Q: The target is a MerR family DNA-binding transcriptional regulator from Cellulosimicrobium, possibly a single domain of it: MLRTSDVARATGWSVQQVRDLEALGVLPPAGRSPNGYRTFGDEHVLALRAYRGLATAVGPVVARAVLRDVRTLPLPDAAARVGALH

The starting binder is a nanobody, numbered sequentially along its chain: EVQLVESGGGLVQAGGFLRLSCELRGSTLSGYFMAWFRQAPGKEREFVAGMLTSPVYAEFVKGRFTISRDNAKSTVYLQMSSLKPEDTAIYFCARIGVTPTGGGFYFLRYWGRGTQVTVSS

This is the structural model for those sequences.
């Protein structure tokens, strides 16, 4: 099990970016430790790397539009945060 | 259950052609953004092309590849032309998206095993 900081380091995202992407539904929900900290597995690392590959290849605006079109969490505040990540 | 099966990879010379296929079993293609990613040794997976209704291509494709889909056969295609040695990679088909119930399971739940494309100089 990985902590948020481990996942961020492994994928080149910031801790806040990982949390924002989880909130947007880019990732499967994180697990929780007994103390309530987020925990992540290999599936989260792969999802974060794949999302970077999409966003790098098509830009953050198109990447967000793709997620919206496939019925992800298109919350206005969350979408603005994803846009700010790029 | 849901399964993605890639095929059509192989060894070709630079400038050559390949057509990759991805069959979706256990579900319909309708309503899902289907995508091709690739991964070379020691590199991260990168997006190549994807399609819900209209195609979206990575900039490096530059018109060399064409994605298409046949919903009746539950199959997605990647027609590759003008292949270069830097196109050498394992090519993965993926279904991108979540169920309407909000599971949040994008890239990881539905990936194929990949098909190897090797372009010799």
């Amino acid at each position: 099990m990985l902590r948020t900081s481990d996942v961020a380091r492994a994928t080149g995202w910031s801790v806040q970016q990982v949390r924002d992407l989880e909130a947007l539904g880019v990732l499967p929900p994180a697990g929780r430790s007994p103390n309530g900290y987020r925990t992540f597995g290999d599936e989260h690392v792969l999802a974060l790397r794949a999302y970077r590959g999409l966003a790098t290849a098509v830009g953050p605006v198109v990447a967000r539009a793709v997620l919206r079109d496939v019925r992800t969490l298109p919350l206005p505040d969350a979408a603005a945060r994803v846009g700010a990540l790029h | 259950e849901v399964q993605l099966v890639e095929s059509g990879g192989g060894l070709v010379q630079a400038g050559g052609f390949l057509r990759l296929s991805c069959e979706l079993r256990g579900s319909t293609l309708s309503g899902y953004f289907m995508a091709w990613f690739r991964q070379a040794p020691g590199k991260e997976r990168e997006f190549v092309a994807g399609m819900l209704t209209s195609p979206v291509y990575a900039e490096f494709v530059k018109g060399r590849f064409t994605i298409s889909r046949d919903n009746a056969k539950s199959t997605v295609y990647l027609q590759m032309s003008s292949l270069k040695p830097e196109d050498t990679a394992i090519y993965f088909c993926a279904r991108i998206g979540v169920t309407p119930t909000g599971g949040g399971f994008y890239f990881l739940r539905y990936w194929g095993r990949g098909t190897q494309v090797t372009v010799s100089s």

A: Every structure and binding outcome here comes from computation rather than experiment.

Q: Step 1 is E to T at position 59, in the binder's CDR2. The starting design has no reliable docked position, so E59 has no known partner. Does predicted binding go down?

A: No, it stays about level. Removing this negative charge leaves the placement uncertain, and the start remains the running best.

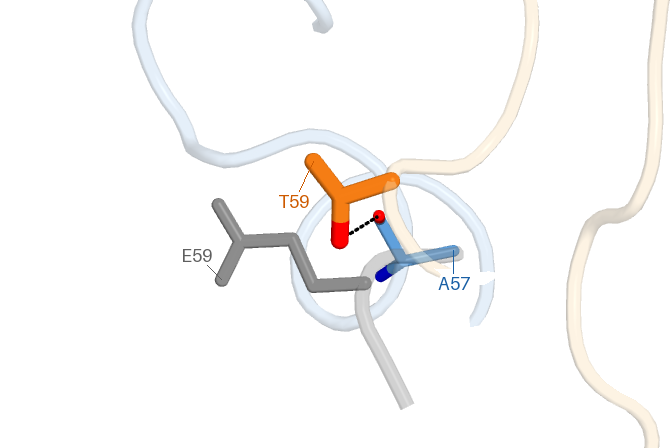
E to T at position 59 near target A57, with the old side chain gray, the new one orange and target residues blue. Only one of the repeated predictions is pictured each time, with dashes for its possible hydrogen bonds; some don't hold up in repeat predictions, and the text doesn't count them.

Q: In what direction, if any, would Y to H at position 57 move predicted binding? This CDR2 tyrosine also has no assigned contacts.

A: It stays roughly put. The smaller, more polar ring brings no dependable pose and is not kept.

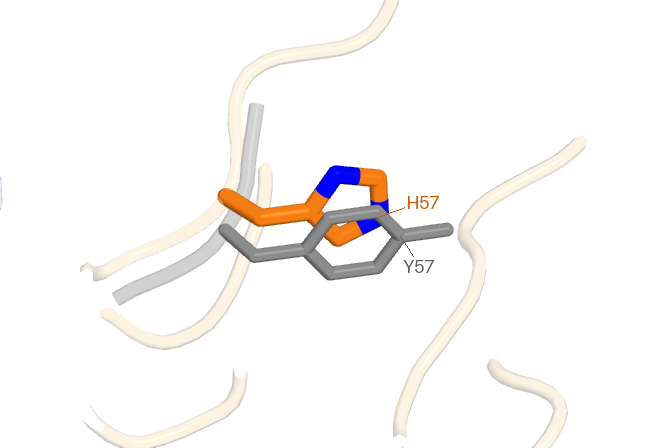
Y to H at position 57, with no target residue close enough to draw.

Q: Should I expect V to A at position 56, another CDR2 residue with unknown partners, to boost binding?

A: No, expect a decline. Alanine offers less nonpolar surface, which may matter, but the docking is too uncertain to tell.

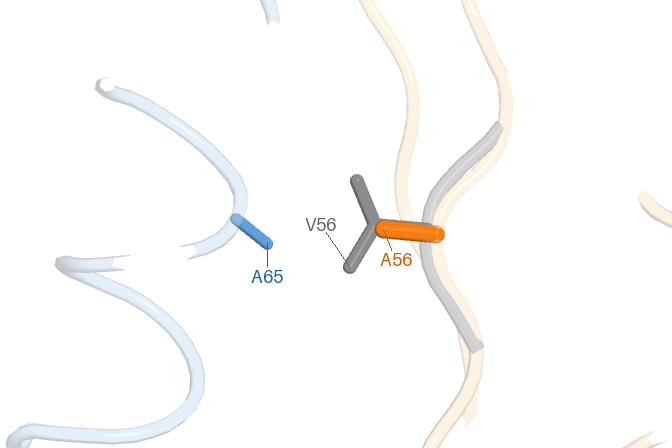
V to A at position 56, with target A65.

Q: Imagine the running best with only I to L at position 96, in CDR3, where no contacts are established. How would its affinity compare?

A: Comparable affinity is predicted. The mutation only moves a branch in the side chain, and the complex stays unresolved.

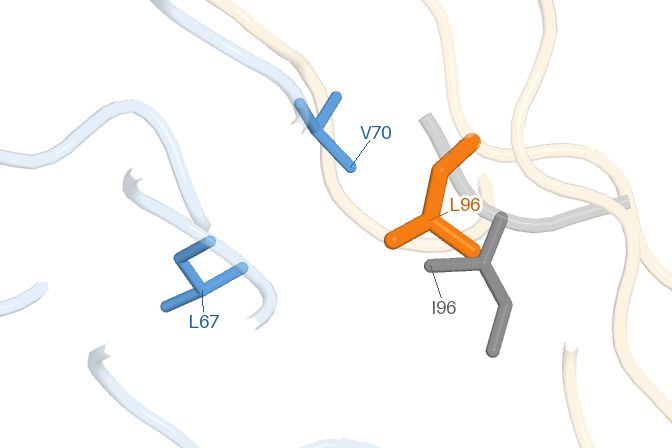
I to L at position 96, with target L67 and V70.

Q: CDR2 residue L52 has no clear partner either. Predicted gain, loss or no change from L to N at position 52?

A: Essentially no change. A polar amide does no more than leucine to settle the binder.

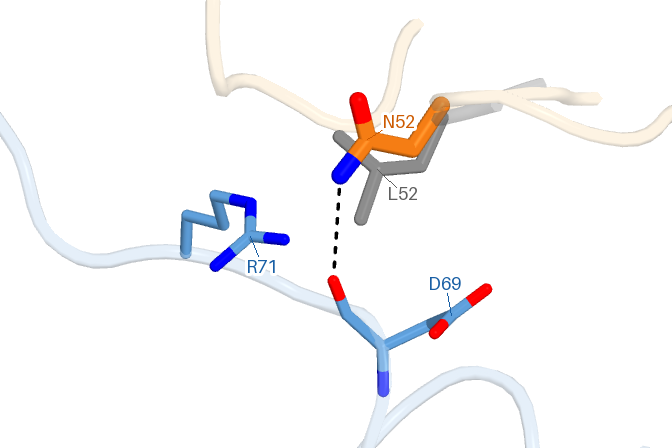
L to N at position 52, with target D69 and R71.

Q: How does F to L at position 33, a CDR1 site with undetermined contacts, change predicted affinity?

A: It probably lowers it. The aromatic ring might support the loops or offer a binding surface, but no trustworthy pose shows which.

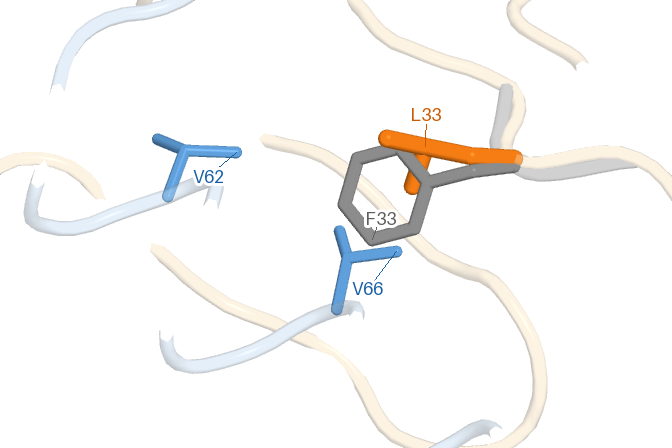
F to L at position 33, with target V62 and V66.

Q: What CDR3 residue L108 touches is unknown at this stage. After L to H at position 108, does predicted binding fall?

A: No, it holds about level, with the binder's location still in doubt. Leucine stays.

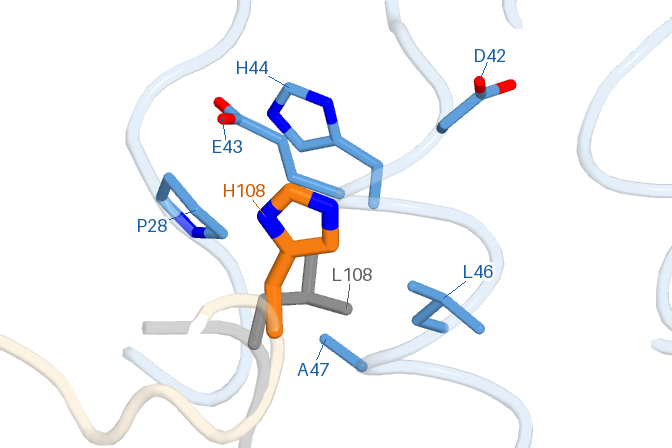
L to H at position 108, with target residues including E43, L46 and A47.

Q: Which way would G to W at position 104 move predicted binding? This CDR3 glycine has no defined contacts.

A: Downward. The loop may need glycine's flexibility or lack room for tryptophan, though no reliable contacts back either idea.

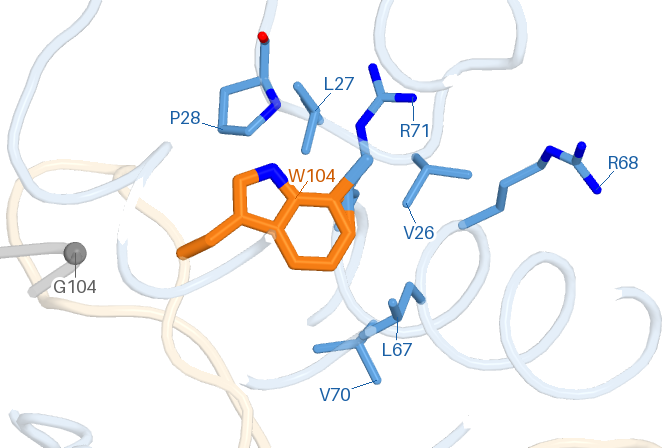
G to W at position 104, with target residues including V26, L67 and R71.

Q: Back at the unplaced L108, should I expect a boost from L to R at position 108?

A: No, a decline is predicted. Arginine adds length and positive charge without producing a credible docking.

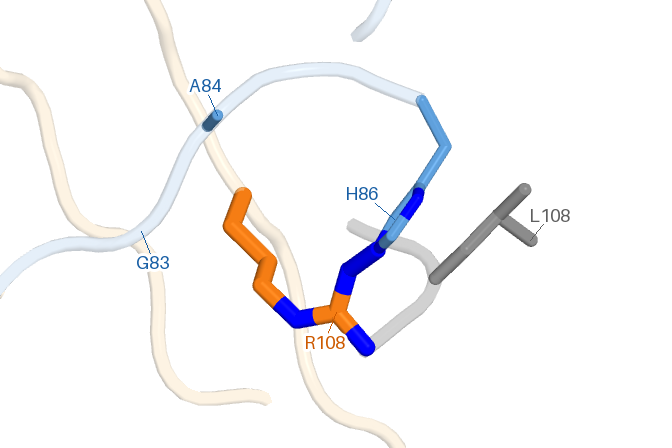
L to R at position 108, with target G83, A84 and H86.

Q: Suppose that same leucine changes instead by L to K at position 108. How would affinity compare with the running best?

A: Lower affinity is predicted, again with no settled pose. Since mostly neutral histidine is tolerated, a long cationic side chain may be unwelcome. The start is still the running best.

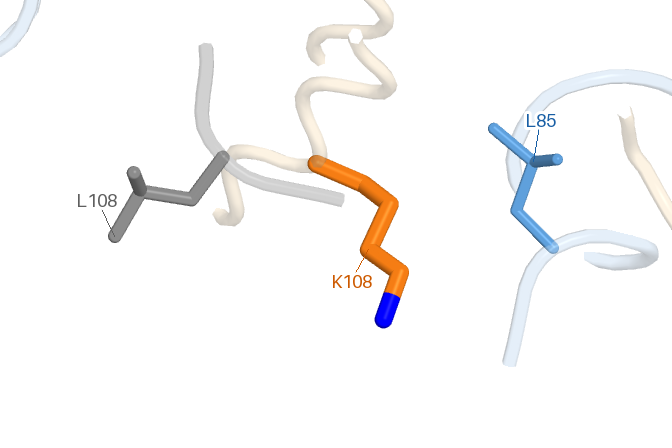
L to K at position 108, with target L85.

Q: Next door in CDR3, R109 has no identifiable partner. Predicted gain, loss or no change from R to P at position 109?

A: A large gain. The binder now docks convincingly, with P109 against L46 and A50 on a target helix. Proline's compact nonpolar ring likely suits that patch, and its restricted backbone may hold CDR3 in shape. This becomes the running best.

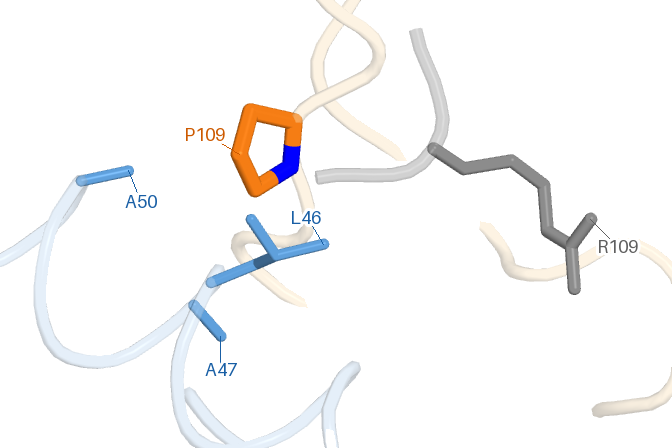
R to P at position 109, with target L46, A47 and A50.

Q: In that design, CDR3 residue Y106 lies against the target's loop at L27, P28 and P29. How does Y to D at position 106 change predicted affinity?

A: It probably lowers it sharply, and the defined pose is lost. Aromatic rings pack well on prolines, and a short, charged aspartate presumably cannot replace that surface.

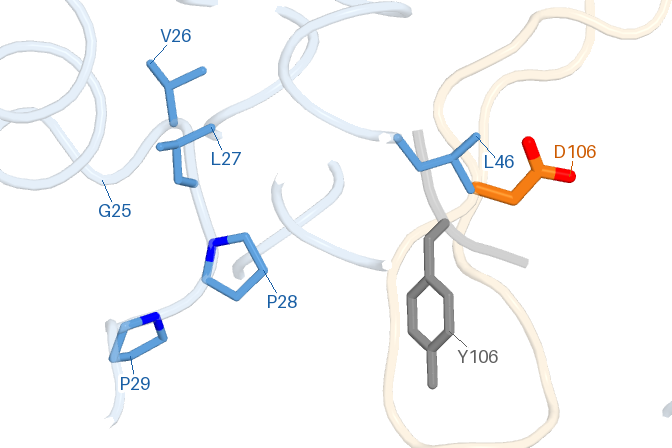
Y to D at position 106, with the target's G25 to P29 and L46.

Q: Binder E59 now makes a backbone-to-backbone hydrogen bond with target A57. After E to F at position 59, does predicted binding drop?

A: No, it stays about level. The bond persists, F59 rests on target A57, V58 and G59, and binder F105 picks up target L67. The extra packing brings no clear benefit, perhaps because this position works mainly through its backbone. Glutamate stays.

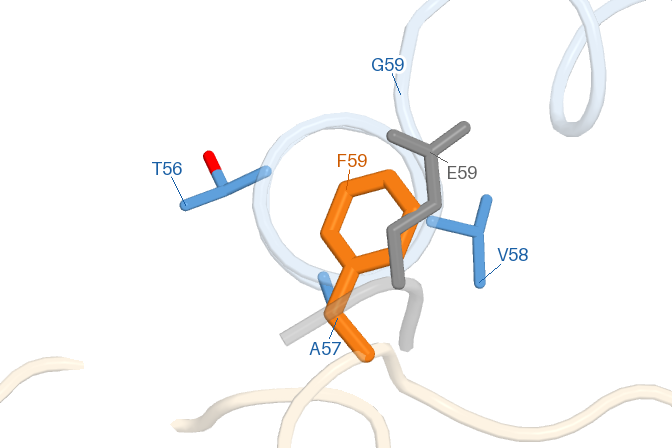
E to F at position 59, with target T56, A57, V58 and G59.

Q: Binder P109 sits on target L46 and A50. In what direction would P to M at position 109 move predicted binding?

A: Steeply downward, with no dependable docking left. Methionine is nonpolar but, like arginine, long and flexible, which suggests that proline's shape or rigidity is what counts.

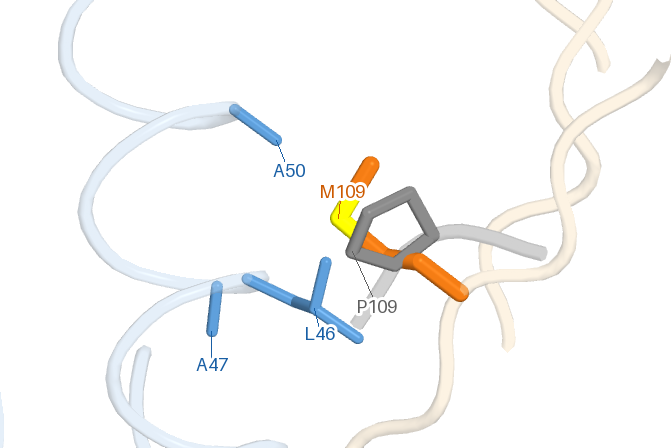
P to M at position 109, with target L46, A47 and A50.

Q: CDR2 residue A58 touches target A57. Should I expect A to W at position 58 to boost binding?

A: No, expect little change. W58 still touches target A57, but the binder shifts, losing the backbone hydrogen bonds from its F47 to target G53 and its E59 to target A57. The larger surface may offset those losses. Alanine stays.

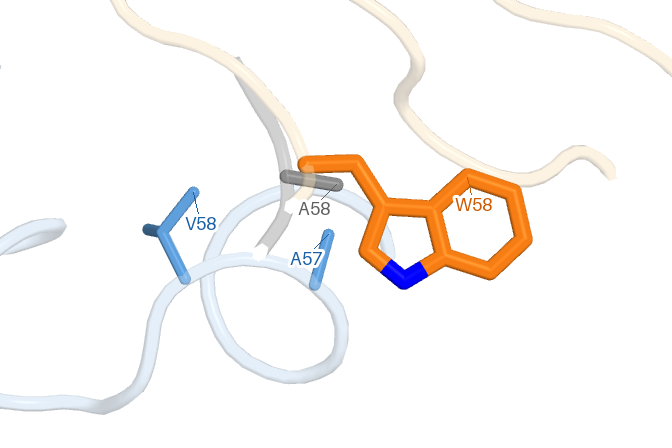
A to W at position 58, with target A57 and V58.

Q: Imagine that same alanine, against target A57, changed by A to R at position 58. How would affinity compare?

A: Much lower affinity is predicted, and the placement becomes unreliable. Since tryptophan is tolerated, charge beside this nonpolar patch is a likelier problem than bulk.

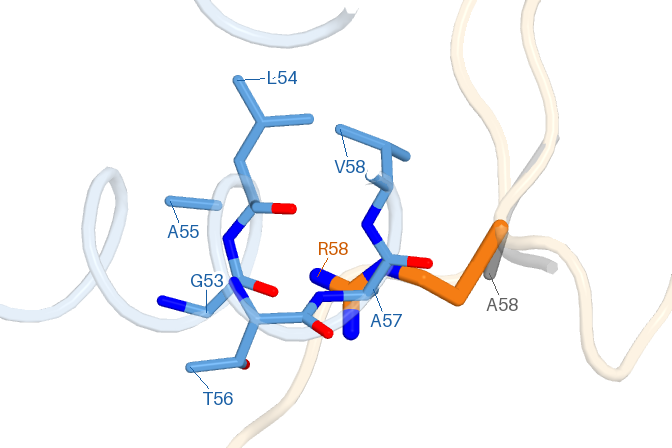
A to R at position 58, with the target's G53 to V58.

Q: In the running best, L108 packs against target E43. Predicted gain, loss or no change from L to S at position 108?

A: A large loss, and the complex is no longer well defined. Serine is probably too small to cover this part of the helix. Histidine, which was tolerated, keeps more bulk, though that comparison comes from a design without a reliable pose.

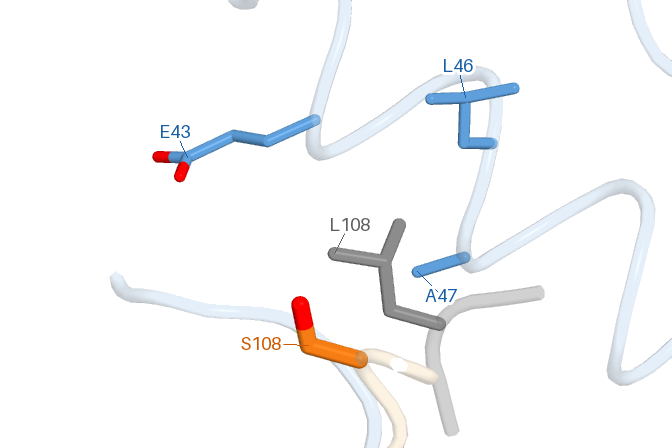
L to S at position 108, with target E43, L46 and A47.

Q: CDR3 residue F105 contacts target V70. How does F to L at position 105 change predicted affinity?

A: It probably raises it greatly. L105 packs against target R71 and L75, and its backbone hydrogen-bonds to R71. Binder Y32 gains target L75, I96 gains V70 and Y106 gains V26, while binder L52 leaves V70. The smaller side chain seems to let the loops settle more snugly. This is the new running best, with P109 carried forward.

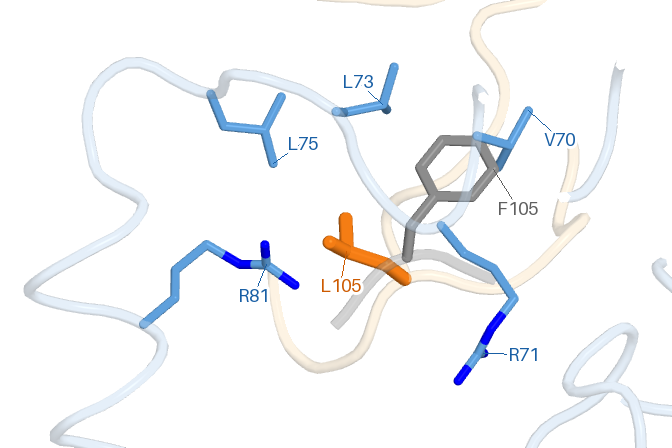
F to L at position 105, with target V70, R71, L73, L75 and R81.

Q: Binder Y106 now spans the target's loop from G25 to P29. After Y to R at position 106, does predicted binding go down?

A: Yes, it falls heavily, and the pose becomes uncertain. Both charges do poorly here, suggesting that this nonpolar loop favors a broad, uncharged ring.

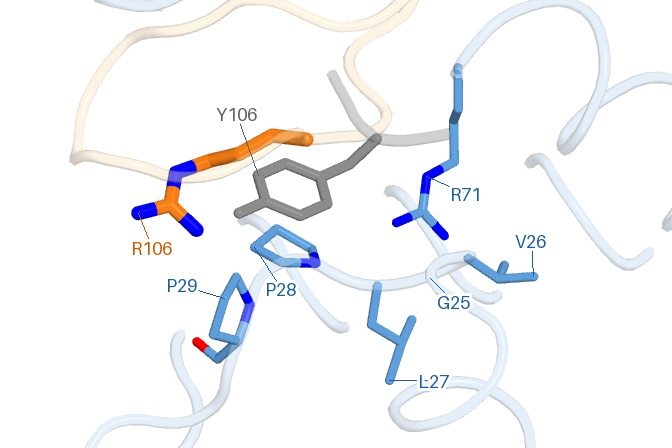
Y to R at position 106, with the target's G25 to P29 and R71.

Q: Which design is best overall?

A: The one with R to P at position 109 and F to L at position 105. It has a confidently modelled interface and far better predicted binding than the start: EVQLVESGGGLVQAGGFLRLSCELRGSTLSGYFMAWFRQAPGKEREFVAGMLTSPVYAEFVKGRFTISRDNAKSTVYLQMSSLKPEDTAIYFCARIGVTPTGGGLYFLPYWGRGTQVTVSS

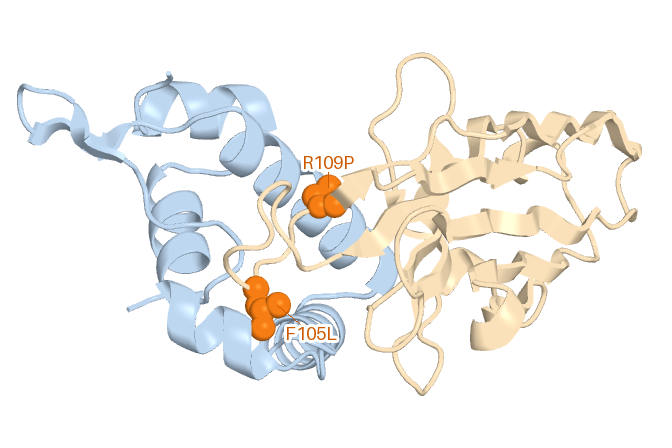
The final complex, with the target pale blue, the binder pale orange and the side chains that differ from the start as orange spheres.

Q: What does this target want from a binder?

A: The predictions favor a largely nonpolar CDR3 spread across the target's helices and neighboring loops. That means leucine rather than phenylalanine at 105, against target R71 and L75, and tyrosine at 106, over target G25 to P29. It also means a sizable uncharged residue at 108, against target E43 and A47, and proline at 109, on target L46 and A50. Binder F107, never varied, hydrogen-bonds backbone to backbone with target V26 and packs among target A50, Y51, L54, L67 and V70.

Around that core, binder F33 and V56 cover target V66, and shrinking either lowered predicted binding in the starting design. Binder F47 and E59 make backbone hydrogen bonds to target G53 and A57. The framework also contributes F37 against target A50 and G53, and a salt bridge from E44 to target R52, though neither residue was varied.

The predictions argue against either charge at binder position 106, positive charge at 58 or 108, serine at 108, a long flexible residue at 109 and, less certainly, tryptophan at 104. Large aromatics at 58 or 59 bring no predicted gain, so the models favor a close nonpolar fit over simply adding bulk.